# Fitting a minibinder to acylphosphatase

How can a small protein cover exposed hydrocarbon while accommodating the polar groups around it? That is the problem at this site on bacterial acylphosphatase, where phenylalanine, leucine and proline lie among serines and charged side chains.

The target sequence: MKGVHLRIGGKVQGVFFRAFTRDLANSLGICGFVQNEPDGSVTVEAEGPAERIQSFIEGLRTGPPRAKVMTFALEEQPEKGYVGFELRR

The starting binder, a helical design of 69 residues: MSELERKIERAKRIFAAVRASGVMSEAMYRYINYYLRKAERDGNEEIIDWALRLLRILERYARERRRSQ

Folding the sequences together gives this model.
């Protein structure tokens, strides 16, 4: 099990990014949340098996068709015990 | 058959296989299906390329899931 904290910048709000993230997480069995930030970025916290986390990250770098991911900050973090994947805000 | 038409057919084939594997949520299925149908109608290669990238991620997961069973 691996936990990550992501801060994703670019054209990522108002382009279906949070819903895409939730749907991808549900397909890959990832738990955590996604949230818009006031500065226009998106925060994602995710935990799951390391291979699935890598696939999830690849999917988020791709993003939905209308998004433009320009920055992608990743930090590892301890597991927090998330259940399911929540679309916040 | 054009290069784009071959790419679209490949995307449809991979999409069907990933759907059959059971790894796609219903929401993800509807999302990808919408864009594939729109891209096919519009000849939008960029959207087909996007769909292929996402489908390959899901296909890899489906294969790994089978190995773990």

Every verdict on binding here comes from a computed assessment of a predicted structure, with nothing measured. Each mutant makes a swap in the template, meaning the best binder so far, and replaces it only by outperforming it.

## The faces of helices 2 and 3

Q: Binder W50, in helix 3, hydrogen-bonds to the backbone of target G63 and rests on P64 and P65. Would you keep the W50L mutant or drop it?

A: Drop it; predicted binding suffers. No reliable bound arrangement emerges. Leucine lacks both the broad ring and its hydrogen-bond donor, and either loss could matter.

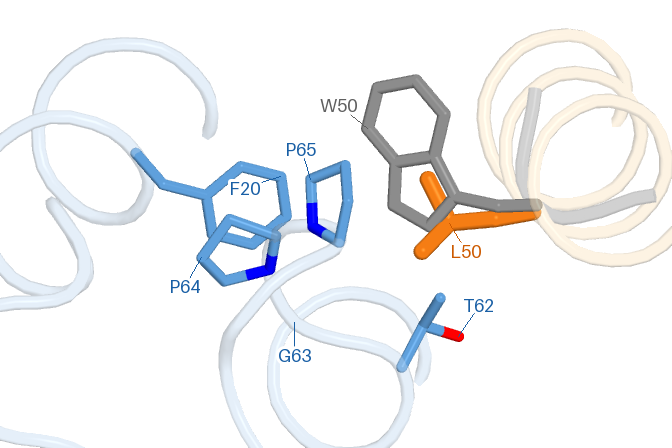
W50L near target F20, T62, G63, P64 and P65, with the old side chain gray, the new one orange and target residues blue. These views use one predicted model apiece and draw its polar contacts as dashes; some don't hold up in repeat predictions, and the text doesn't count them.

Q: Binder L54, a turn along, lies against target F20. Would L54Y help or hurt the interaction?

A: Hurt, the prediction says. The binder's placement becomes uncertain, perhaps because tyrosine's rigid ring needs too much room.

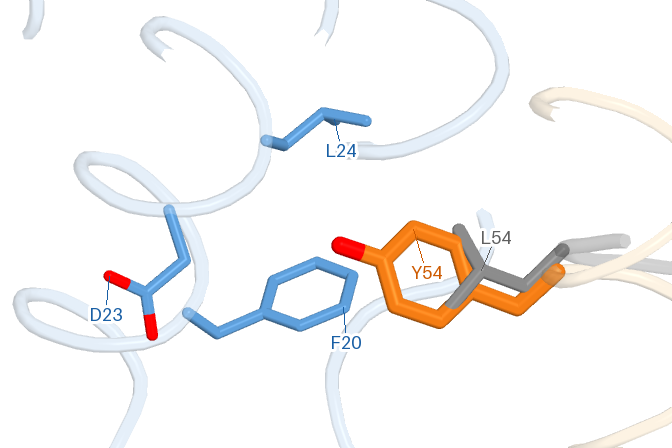
L54Y beside target F20, D23 and L24.

Q: Binder A27, in helix 2, grazes target D23. Is A27G something I'd regret ordering?

A: No, it improves predicted binding and becomes the template. Glycine still only grazes D23, but binder S25 gains a hydrogen bond to that residue's backbone, and binder M28 reaches target F20. Removing the methyl may let these neighbours settle closer.

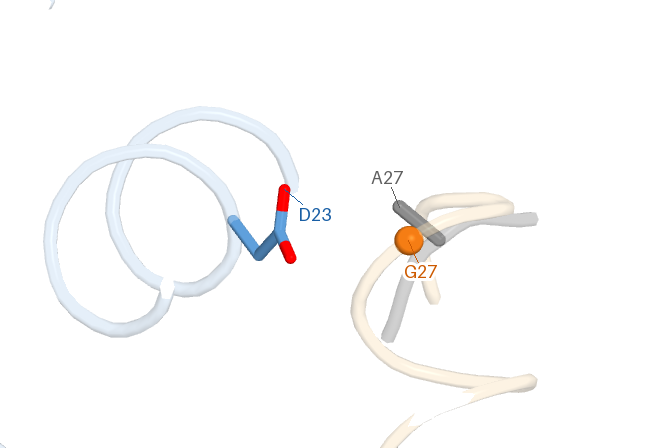
A27G beside target D23.

## The binder's loop and the surrounding helices

Q: Binder V23, in the loop before helix 2, brushes target S27. Is V23A a gain-of-affinity swap?

A: No, predicted affinity is about unchanged. Alanine makes the same faint contact, suggesting that valine's extra carbons add little.

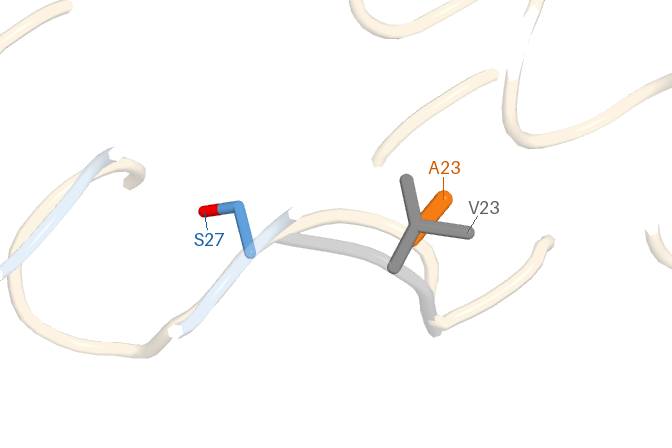
V23A beside target S27.

Q: Binder I57, in helix 3, sits against target S55 and E58. Does the I57S mutant lose affinity?

A: Yes, the predicted loss is large. The binder finds no dependable position, plausibly because little serine cannot cover the surface that isoleucine does.

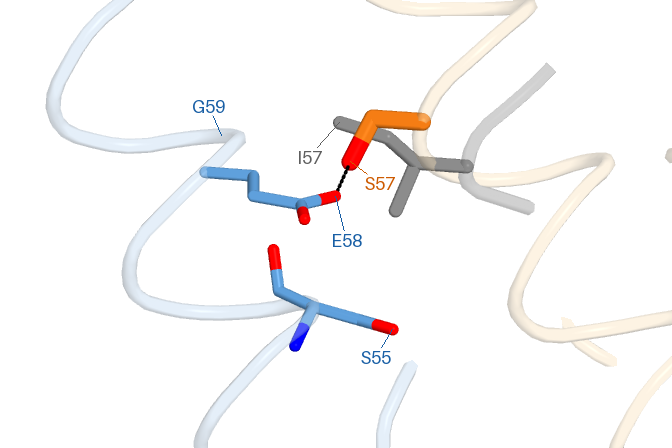
I57S with target S55, E58 and G59.

Q: Binder E64, in helix 3, lies near another negative charge, target E51. Would you keep E64Q or drop it?

A: Either way; modelled binding hardly shifts, so the template stays. Glutamine removes the like-charge pairing and just skims E51, so the repulsion probably costs little.

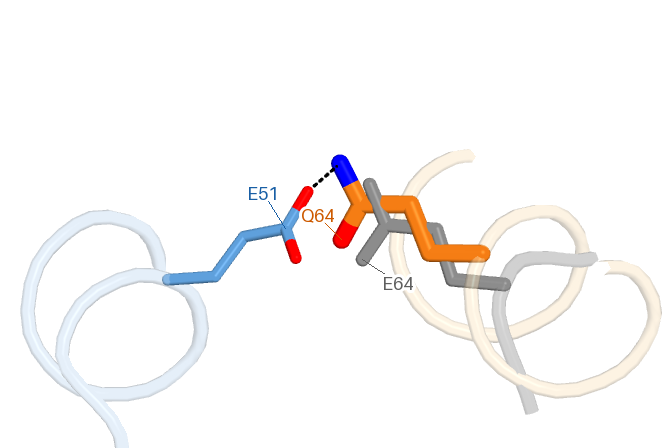
E64Q beside target E51.

Q: Binder M28, in helix 2, spans target F20, D23 and L24. Would M28V help or hurt?

A: It is predicted to hurt. Valine retains only D23, although binder S25 gains packing against target S27. The short, branched side chain apparently cannot reach the hydrophobic patch.

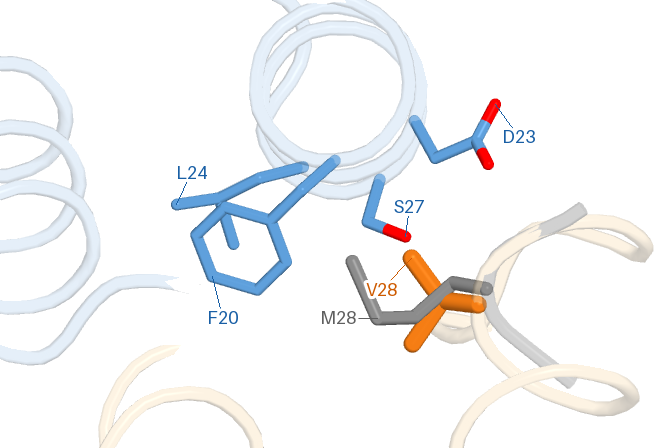
M28V with target F20, D23, L24 and S27.

Q: Binder L54 still leans on target F20 in the template carrying G27. Would I regret ordering L54Y in this background?

A: Probably; predicted binding gets far worse. Again no convincing complex forms, consistent with tyrosine being too bulky or too polar here.

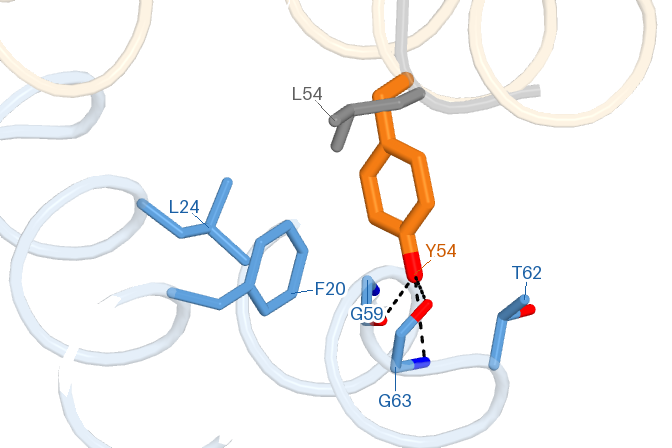
L54Y among target F20, L24, G59, T62 and G63.

Q: Binder S25, in the loop, touches target N26 and hydrogen-bonds to the D23 backbone and to S27, which its own backbone also bonds. Is S25Q a gain-of-affinity swap?

A: No, computed affinity stays about level. Glutamine keeps the backbone bond to S27, gives up the others and lies against N26 and S27, while binder W50 picks up contact with target P64. Packing may offset the lost bonds.

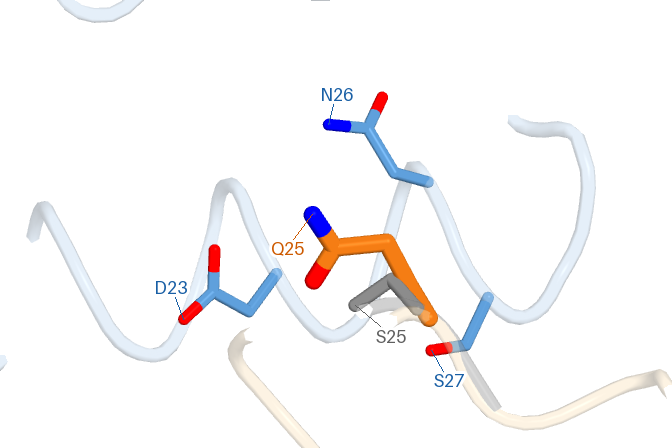
S25Q with target D23, N26 and S27.

Q: Binder M24, also in the loop, scarcely reaches target S27. Does the M24Y mutant lose affinity?

A: Yes, predicted affinity falls. Tyrosine touches S27 just as lightly, so the contacts do not explain the loss.

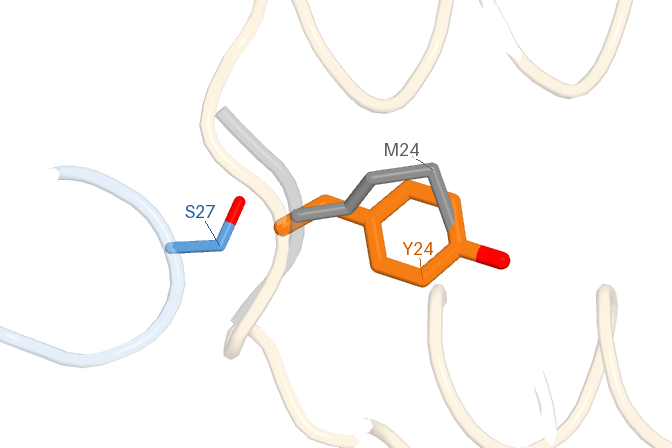
M24Y beside target S27.

## Along helix 3

Q: Binder Y61 rests against target L28 and R52 and hydrogen-bonds to the arginine. Would you keep Y61H or drop it?

A: Keep it; predicted binding improves, making this the template. Histidine retains the packing without the bond to R52. Its smaller ring may simply fit better.

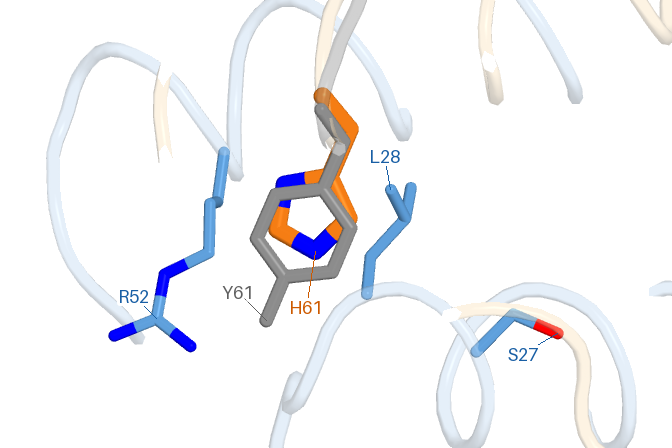
Y61H with target S27, L28 and R52.

Q: Binder R53 makes glancing contact with target T62. Would R53L help or hurt the interaction?

A: Hurt, as modelled. Leucine actually sits more fully against T62, so the contacts offer no explanation. Arginine's charge or polarity may matter to the binder.

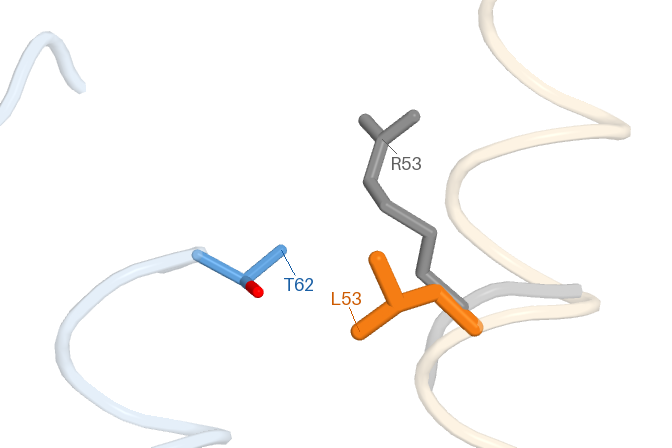
R53L beside target T62.

## From the loop into helix 2

Q: Binder S25 touches target N26 and hydrogen-bonds with D23 and S27. Is S25T something I'd regret ordering?

A: Not really; expected binding is much the same. Threonine keeps the N26 contact and the backbone bond to S27, but the other bonds go, and binder M28 loses target F20. As with glutamine, serine's additional bonds look dispensable.

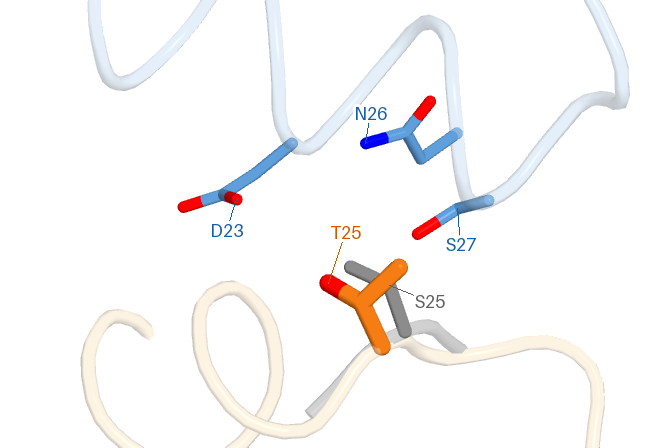
S25T with target D23, N26 and S27.

Q: Binder Y31, in helix 2, lies across target F20, P64 and P65. Is Y31M a gain-of-affinity swap?

A: Yes, predicted affinity improves greatly, and this mutant becomes the template. Methionine contacts only F20. A flexible, nonpolar chain may fit that ring better than tyrosine does, even while touching less of the target.

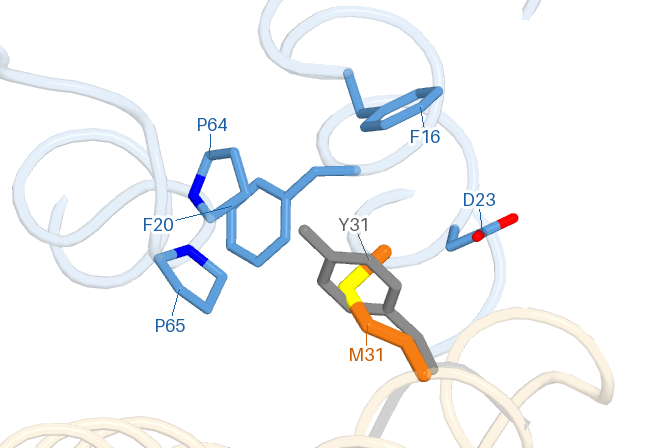
Y31M among target F16, F20, D23, P64 and P65.

Q: Binder M24 still only brushes target S27. Does the M24S mutant lose affinity?

A: Yes, computed affinity drops sharply. Serine hydrogen-bonds to S27, and binder W50 gains target T62. However, binder S25 loses its N26 contact, its bond to the D23 backbone and its own backbone bond to S27. Since tyrosine also fares worse, methionine may help shape the loop.

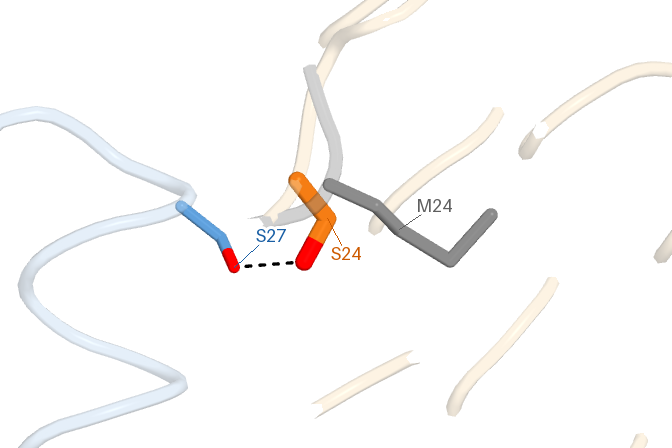
M24S beside target S27.

## The outer surface and the middle of helix 3

Q: Binder E45, in helix 3, has no lasting contact with the target. Would you keep E45R or drop it?

A: Either way; predicted binding barely moves, and the template stands. Arginine finds no steady partner either, probably because the position is too distant.

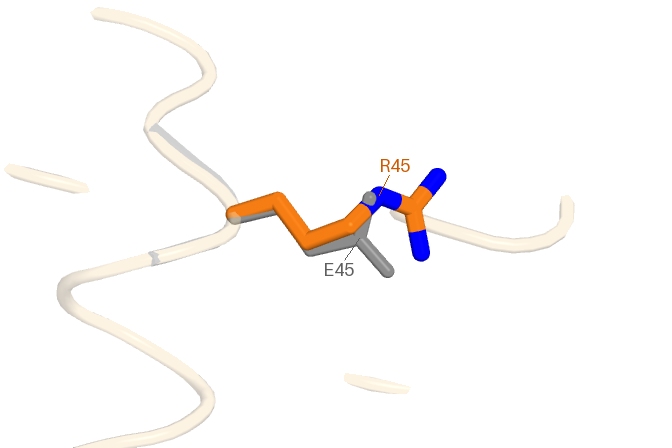
E45R, with no target residue near enough to draw.

Q: Binder L54 presses against target F20. Would L54M help or hurt?

A: Neither, really, in the prediction. Methionine preserves the F20 contact. Unlike tyrosine, it is close to leucine in size and can presumably bend into the same space.

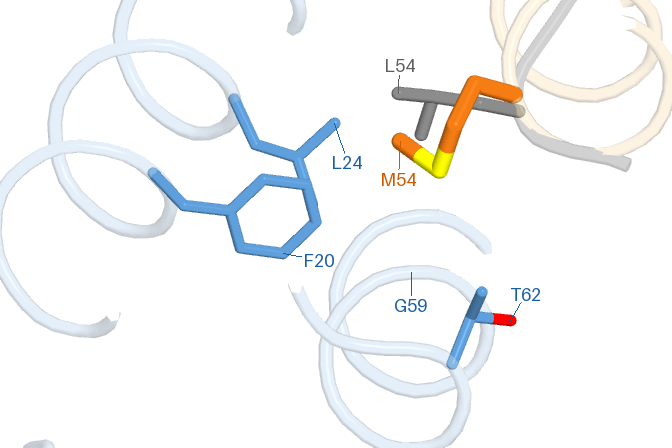
L54M with target F20, L24, G59 and T62.

Q: Binder E9, in helix 1, makes no consistent target contact. Would I regret ordering E9A?

A: Not really; modelled binding is essentially unchanged. Alanine also stays clear of the target. Binder E64 no longer sits close to target E51, again suggesting that this repulsion is minor.

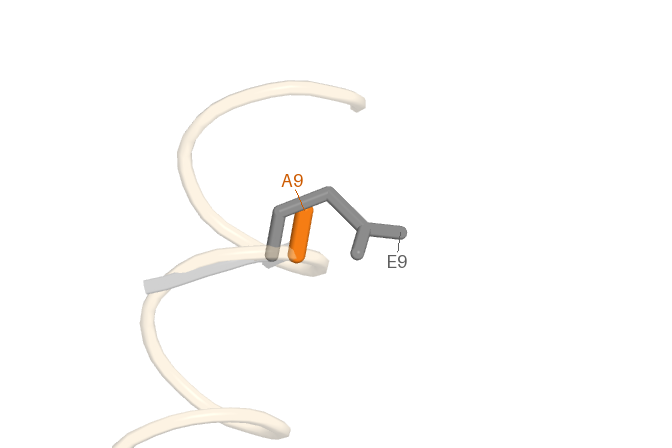
E9A, with no target residue within drawing range.

Q: Binder I57 covers target S55 and E58. Is I57T a gain-of-affinity swap?

A: No, it reduces predicted affinity. Threonine stays against S55 but trades packing on E58 for a hydrogen bond. Together with serine, this suggests that nonpolar bulk matters here, even opposite polar residues.

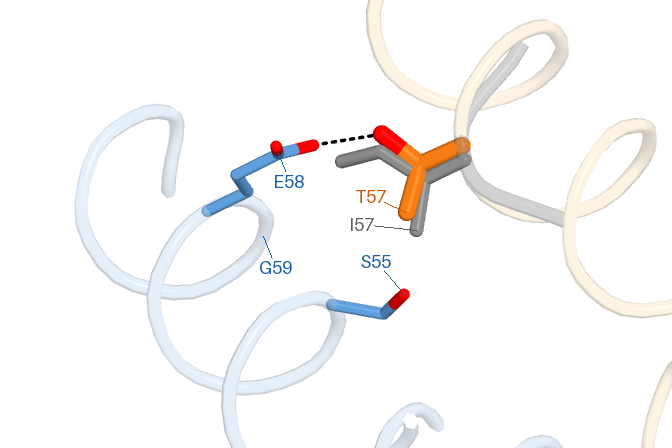
I57T with target S55, E58 and G59.

## The whole interface

The best design carries A27G, Y61H and Y31M, and is predicted to bind far better than the start, with a confidently modelled interface.

Its sequence: MSELERKIERAKRIFAAVRASGVMSEGMYRMINYYLRKAERDGNEEIIDWALRLLRILERHARERRRSQ

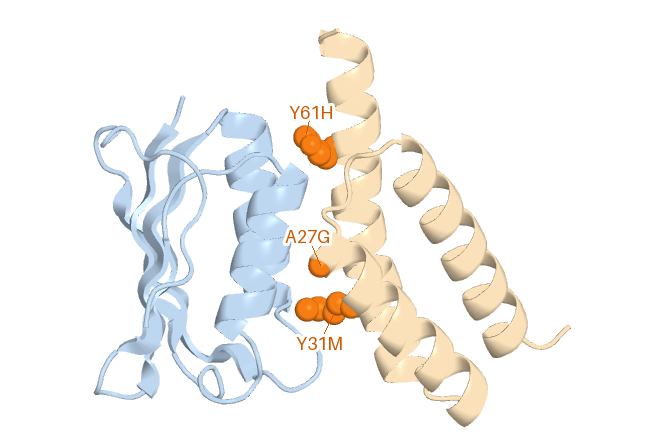
The final complex, with the target pale blue, the binder pale orange and side chains that differ from the start as orange spheres.

The predictions favor flexible or moderately sized nonpolar side chains around target F20: binder M28, M31, and leucine or methionine at 54. Binder W50 covers target P64 and P65 and bonds to the G63 backbone, while binder Y35 and I47 also meet P65.

Further along helix 3, they favor isoleucine's bulk at 57 and histidine over tyrosine at 61. In the final complex, binder H61 rests on target L28 and R52 and bonds to the S27 backbone, and binder R60 forms a salt bridge with target E58 that no swap tests. Around the binder's loop, they favor M24 and G27, while position 25 accepts serine, threonine or glutamine, each keeping its backbone bond to target S27.

The swaps to avoid, as predicted, are tyrosine at 54, leucine at 50 or 53, valine at 28, small polar residues at 57, and serine or tyrosine at 24. A new hydrogen bond or contact does not by itself improve predicted binding, so check what each swap gives up to make it.